# Reading a nanobody interface on a UBC core domain

A surface that mixes hydrophobic side chains with exposed backbone and charged groups poses a chemical problem: a binder must cover the greasy parts without leaving polar atoms buried and unpaired. The site considered here, formed by helices, loops and a strand of a UBC core domain-containing protein, presented such a mixture to a nanobody.

Target sequence: MASIPARAVNLGRQMAAIKAVIPGVQAAVRGGELVCTFTLQPTTASRNYTVRIVYRHRRRPRVTITDPPLALHPNATALPHVYPDGDLCLYLPGEWNEHMFLSNTILPWTSAWLLHYELWLVLGRWTGSGDDHVVPPPASRIR

Starting nanobody: QLQLVESGGGLVQAGGSMRLSCAASGTSVNYWMGWHRQAPGKQRELVAKILPRITLYDDSVKGRFTISRDNTKNTVYLQMNSLKVEDTAVYYCAASSLVNGEFNYWGQGTQVTVSS

Predicted structure:
Amino acid sequence: MASIPARAVNLGRQMAAIKAVIPGVQAAVRGGELVCTFTLQPTTASRNYTVRIVYRHRRRPRVTITDPPLALHPNATALPHVYPDGDLCLYLPGEWNEHMFLSNTILPWTSAWLLHYELWLVLGRWTGSGDDHVVPPPASRIR
Amino acid sequence: QLQLVESGGGLVQAGGSMRLSCAASGTSVNYWMGWHRQAPGKQRELVAKILPRITLYDDSVKGRFTISRDNTKNTVYLQMNSLKVEDTAVYYCAASSLVNGEFNYWGQGTQVTVSS
Repeated sequence: MASIPARAVNLGRQMAAIKAVIPGVQAAVRGGELVCTFTLQPTTASRNYTVRIVYRHRRRPRVTITDPPLALHPNATALPHVYPDGDLCLYLPGEWNEHMFLSNTILPWTSAWLLHYELWLVLGRWTGSGDDHVVPPPASRIR
Repeated sequence: QLQLVESGGGLVQAGGSMRLSCAASGTSVNYWMGWHRQAPGKQRELVAKILPRITLYDDSVKGRFTISRDNTKNTVYLQMNSLKVEDTAVYYCAASSLVNGEFNYWGQGTQVTVSS
């Protein structure tokens, strides 16, 4: 009897997992493509971002920030850590594959990217490349 | 529903070390996890929080405390070194399942007492 190879998490399961962690996500699967749109606030001190995830089998998940337009640090000519098409560069090759849930990987990685981006706007350097500690002192935290 | 259970608290001398653990059971916790503390007569305050690829610390504990997470055990840890009497508090594990950064699950708390 031939062994059954491990299967990718199907798009329906990906969508269900995202809906479970993001109340109010706009999510649909059409023509073999999952599209999710939602508001993400990386920390309670962060601004709100509208995030769009587009995913189909055998393609990397593509993540874009559709609102607000991402500003540049005054000394920069381009956003750091984005692909040429402008979607976020969230991971190194091999760190993500189709057996993983987007909700467990891409979602928190997007939040971390946005927090590093917010720090980059202030500092002018990207804190995600091996820096384990970042302390932006917000005015107050209720949590 | 997600349940958070802290352990590892107790009495320790100033200058000592202690490690807190927080086990999560139920649905997965794949967003922020963290530790808050509340000293007598004070408001609850963030101590540290962790997400894949980033950790954040309150200035009062930076360099002394280390938060870490074991995703295979769904457990978060707080290593507390160079403890001070002012670190005396009830320490709460917290988790978020929400992308707005709000902690919506809380443990019952574990007492940490630092004696001089």

All structures and binding effects described here were predicted by computation, and none was measured. Residues are numbered sequentially along each chain, without an antibody numbering scheme. Every substitution was made in the binder, and each mutant was built from and compared with the best design so far, called the reference.

## Around the target's Gln41 to Thr44 loop

The mutant with aspartate in place of Asn100 was predicted to perform far worse than the reference. In CDR3, the third binding loop, Asn100 had only grazed target Gln41 and Thr44. The mutant could not be placed reliably on the target, so a penalty for the new charge remained an inference.

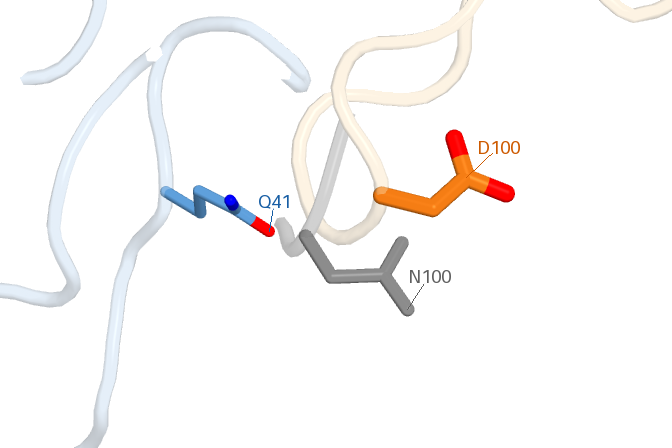
Aspartate in place of Asn100 near target Gln41, with the old side chain gray, the new one orange and the target blue. Only one of the repeated predictions is pictured each time, with dashes for its possible hydrogen bonds; the discussion ignores those that don't recur across predictions.

Glutamate in place of Leu56 drew a predicted verdict of heavy loss. This CDR2 leucine had lightly brushed target Thr43 and Leu115. No dependable pose emerged, but a carboxylate may have been costly to strip of water beside the target leucine.

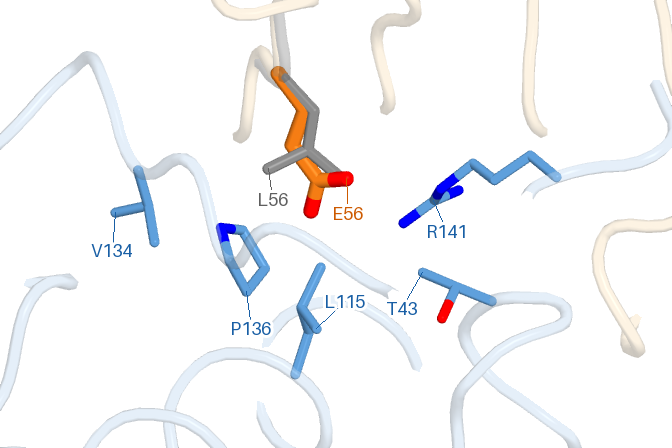
Glutamate in place of Leu56, overlaid on the reference pose near target Thr43 and Leu115.

With tyrosine in place of Trp32, modelled target engagement fell sharply. The CDR1 tryptophan had hydrogen-bonded to the backbone of target Pro42 and rested against Leu115. The mutant's placement was uncertain; perhaps a phenol could not match the indole's combination of breadth and donor position.

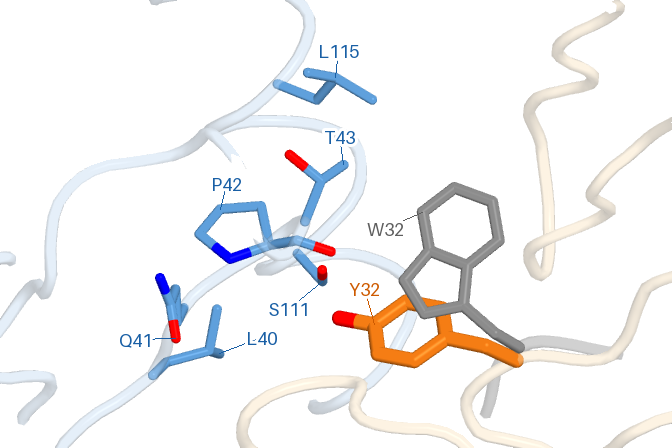
Tyrosine in place of Trp32, overlaid on the reference pose near target Pro42, Thr43 and Leu115.

With glycine in place of Val99 and glutamate in place of Phe103, binding was expected to decrease greatly. In CDR3, Val99 had packed against target Ile22 and paired its backbone with that of Gln41, whereas binder Phe103 had no consistent target contact. The mutant lacked a trustworthy pose, and neither substitution could be blamed alone.

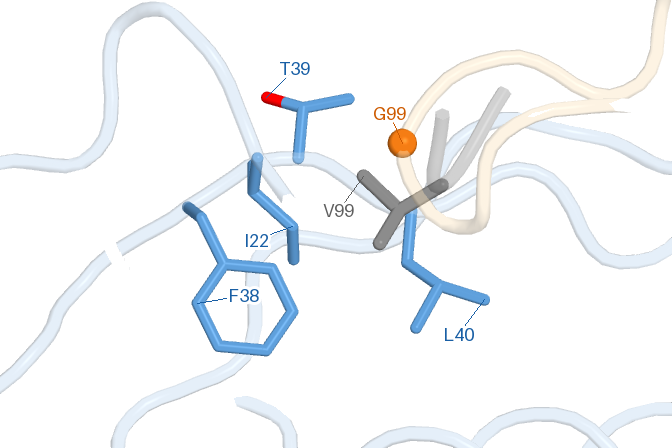
Glycine in place of Val99, with target Ile22, Phe38, Thr39 and Leu40.

## Along the target's helices

With tyrosine in place of Asn30, predicted binding went down steeply. The CDR1 asparagine had lain against target Asn104 and hydrogen-bonded to it. A bulky ring may have fitted that polar contact poorly, although no reliable complex was available to show it.

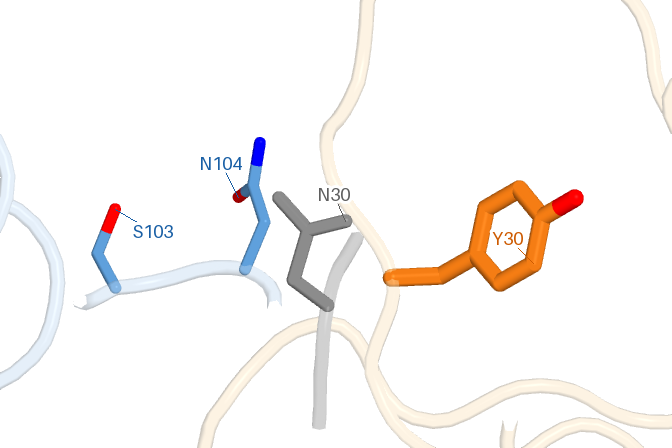
Tyrosine in place of Asn30, with target Ser103 and Asn104.

As far as modelled binding went, tyrosine in place of Val99 was severely detrimental. Valine's contacts with target Ile22 and Gln41 gave way to an unresolved arrangement, possibly because the rigid phenol was too large. The starting design remained the reference.

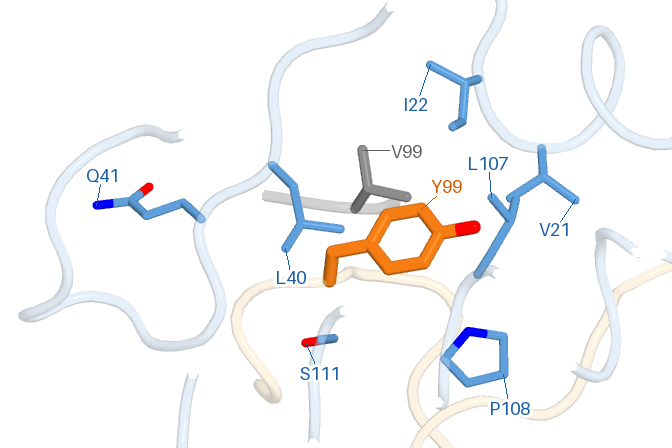
Tyrosine in place of Val99, among target Ile22, Leu40, Gln41 and Leu107.

The mutant with alanine in place of Thr55 was predicted to perform better and became the reference. Neither residue at this CDR2 position touched the target consistently, so direct contacts did not explain the gain. The binder shifted, however, and its Tyr31 gained packing against target Val21 and a hydrogen bond to the backbone of Ser103, suggesting an indirect benefit.

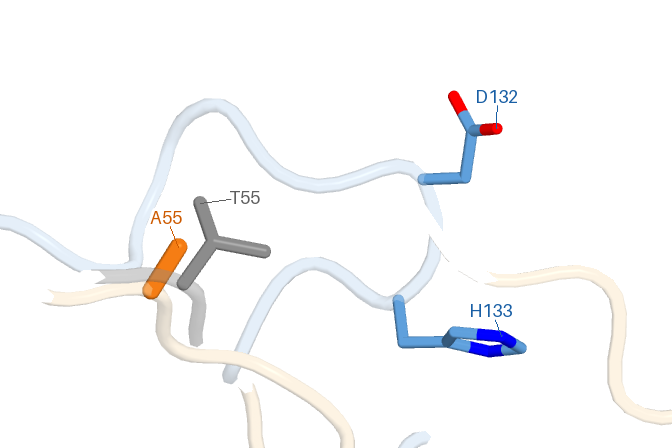
Alanine in place of Thr55, with target Asp132 and His133.

For lysine in place of Asn30 together with histidine in place of Ile54, the computed verdict was a large loss. Binder Asn30 no longer had a steady partner in the reference, but Ile54 of CDR2 had nestled against target Ala112, Leu115 and His116. A polar ring might have disturbed that packing, though the paired substitutions and an uncertain pose left the cause open.

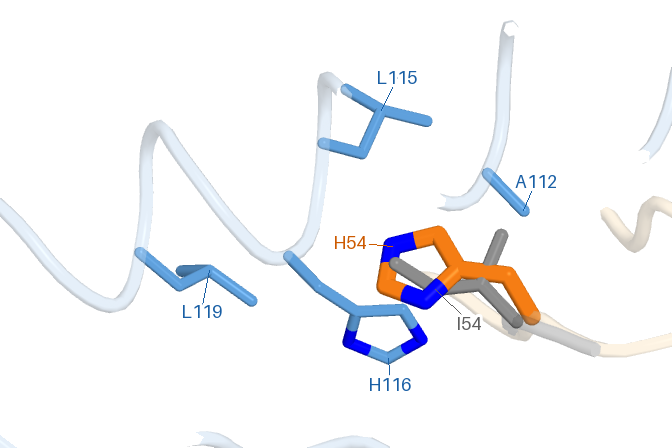
Histidine in place of Ile54, overlaid on the reference pose near target Ala112, Leu115, His116 and Leu119.

## Target Glu95 and the patch around Ile22

With lysine in place of Arg53, predicted engagement improved, and the lysine was carried forward alongside Ala55. Both CDR2 residues formed a salt bridge with target Glu95, packed against Trp109 and hydrogen-bonded through their backbone to His116. Arginine's additional bond to the backbone of target Leu90 disappeared, so the contacts offered no clear reason for the improvement.

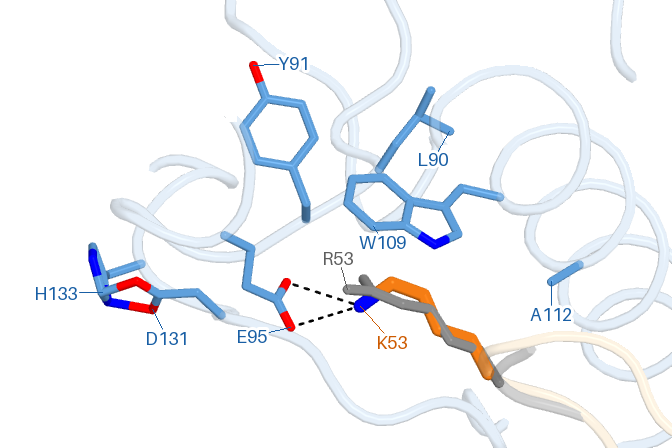
Lysine in place of Arg53, with target Leu90, Tyr91, Glu95 and Trp109.

With isoleucine in place of Asn30 and leucine in place of Val99, binding was expected to increase, and both substitutions joined the reference. Position 30 still made no steady contact. Val99 had by then been touching target Val21, Ile22 and Leu107, with a backbone hydrogen bond to Val21; Leu99 instead lay against target Ile22, Leu40, Leu107 and Pro108.

As the pose shifted, binder Leu51 gained contact with target Pro108 and Ala112, and binder Asn100 with target Gln41. Binder Trp32 lost its bond to target Pro42, while binder Pro52 and Leu98 left target Trp109 and Val21, respectively. Leucine plausibly filled the hydrophobic patch better, but neither substitution was tested alone.

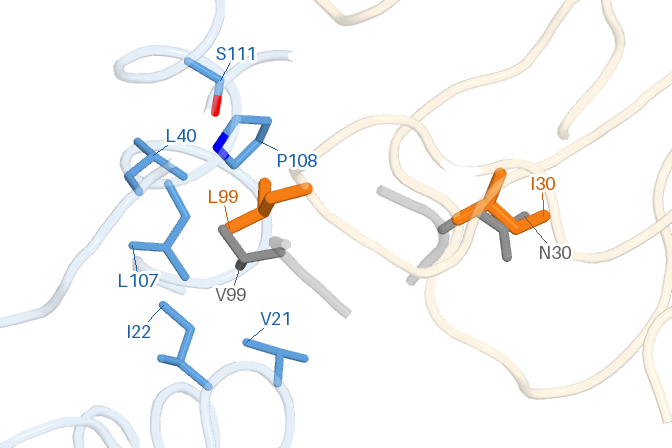
Leucine in place of Val99 and isoleucine in place of Asn30, with target Ile22, Leu40, Leu107 and Pro108.

## The surface surrounding target Pro108

Tyrosine in place of Leu51, combined with aspartate in place of Asn100, was assessed as a major predicted loss. Leu51 of CDR2 had covered target Pro108, Ser111 and Ala112, and binder Asn100 had leaned on target Gln41. No convincing pose remained. Tyrosine may have crowded the helix, but the aspartate alone had already been very damaging in the starting design.

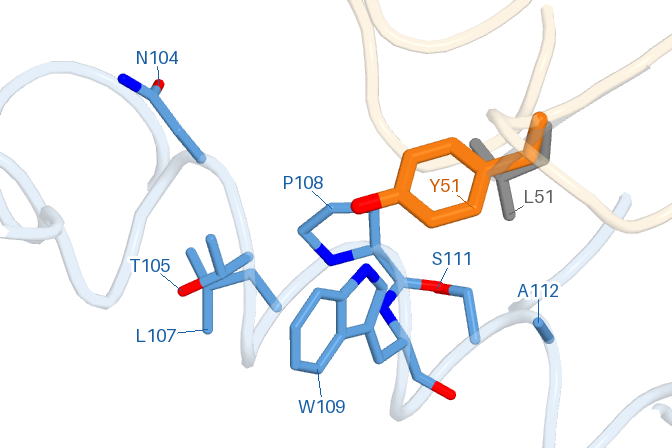
Tyrosine in place of Leu51, overlaid on the reference pose near target Pro108, Ser111 and Ala112.

For predicted binding, threonine in place of Leu99 was detrimental. Threonine kept target Ile22 and Leu40 but lost Leu107 and Pro108, suggesting that a shorter, more polar side chain covered the patch less well. Elsewhere, binder Tyr31 traded its bond to target Ser103 for packing against Leu107, binder Trp32 regained its bond to target Pro42, and binder Leu51 lost target Pro108.

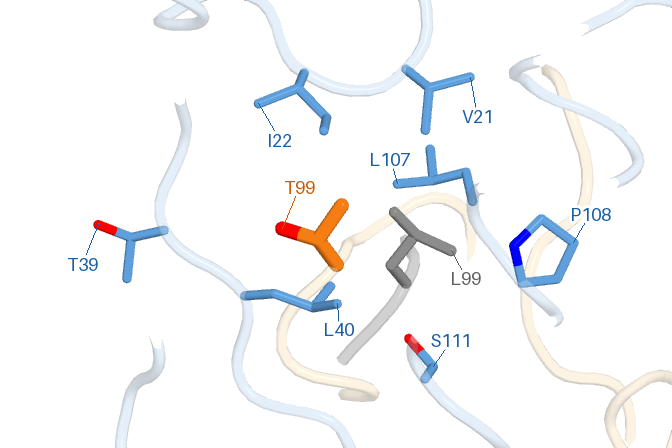
Threonine in place of Leu99, among target Ile22, Leu40, Leu107 and Pro108.

The mutant with methionine in place of Pro52 performed far worse than the reference in the prediction. Methionine retained proline's contact with target Pro108 and added Trp109, but the binder moved. Its Leu51 lost target Pro108, and its Lys53 lost both the salt bridge to target Glu95 and packing against Trp109. Proline's rigid ring may have held CDR2 in a shape that served its neighbours.

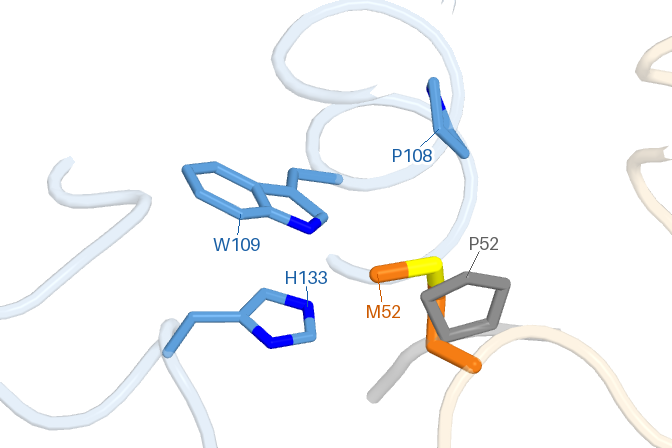
Methionine in place of Pro52, with target Pro108, Trp109 and His133.

For arginine in place of Tyr31 with isoleucine in place of Leu56, the modelled verdict was a steep loss. Tyr31 of CDR1 had packed against target Val21 and Pro108 while bonding to the Ser103 backbone; binder Leu56 had only skimmed target Thr43 and Leu115. Charge on a nonpolar surface was a plausible cause, but the mutant had no settled pose and the two effects could not be separated.

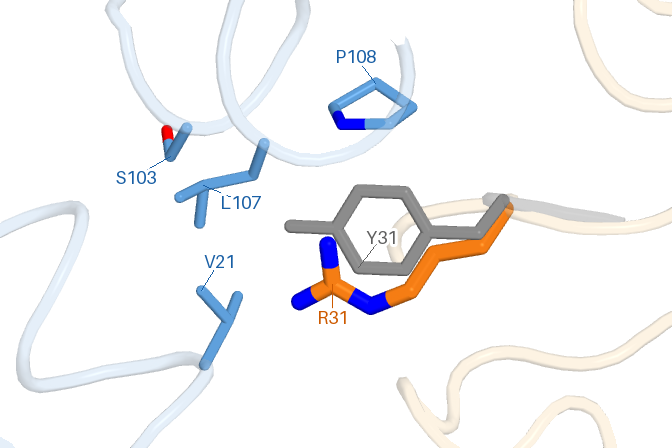
Arginine in place of Tyr31, overlaid on the reference pose near target Val21, Ser103 and Pro108.

With alanine in place of Pro52 and arginine in place of Lys53, computed engagement was greatly reduced. Alanine gave up target Pro108 and scarcely reached Trp109. Arginine kept the salt bridge to target Glu95 but lacked lysine's packing against Tyr91 and Trp109 and its backbone bond to His116. The pose shifted, and binder Leu99 lost target Ile22. This again suggested a structural role for proline, without isolating it.

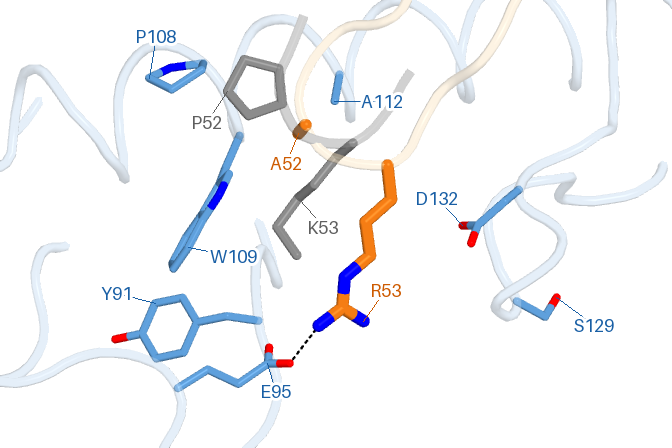
Alanine in place of Pro52 and arginine in place of Lys53, with target Tyr91, Glu95, Pro108 and Trp109.

## The whole interface

The best design overall carried isoleucine in place of Asn30, lysine in place of Arg53, alanine in place of Thr55 and leucine in place of Val99. It was predicted to bind far better than the start, with a confidently modelled interface.

Final nanobody: QLQLVESGGGLVQAGGSMRLSCAASGTSVIYWMGWHRQAPGKQRELVAKILPKIALYDDSVKGRFTISRDNTKNTVYLQMNSLKVEDTAVYYCAASSLLNGEFNYWGQGTQVTVSS

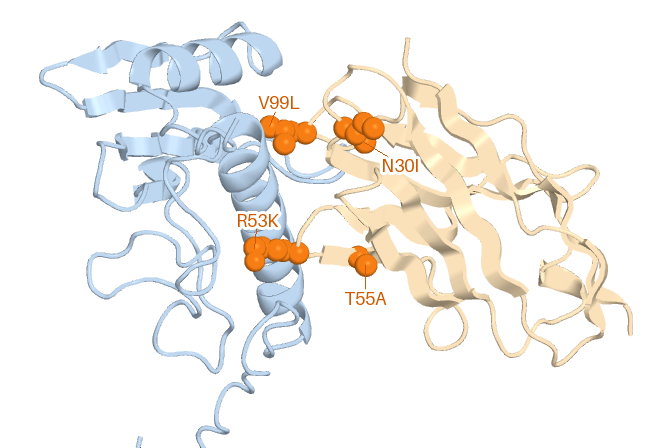
The final complex, with the target pale blue, the binder pale orange and the side chains that differ from the start as orange spheres.

The predictions favored a largely hydrophobic binding face. In CDR1, that meant aromatic rings: Tyr31 against target Val21 and Pro108, bonded to the Ser103 backbone, and Trp32 against target Thr43 and Leu115. In CDR2, nonpolar Leu51, Pro52 and Ile54 followed the target helix from Pro108 to His116, while binder Lys53 supplied a positive charge for target Glu95 and alanine was preferred to threonine at position 55. In CDR3, a medium-sized aliphatic residue at 99 suited target Ile22, Leu40, Leu107 and Pro108, with neutral Asn100 beside target Gln41.

The predictions disfavored acidic side chains at binder positions 56 and 100, tyrosine at 30, 32 or 99, and threonine at 99. Both mutants that replaced Pro52 also fared badly, making that proline worth preserving.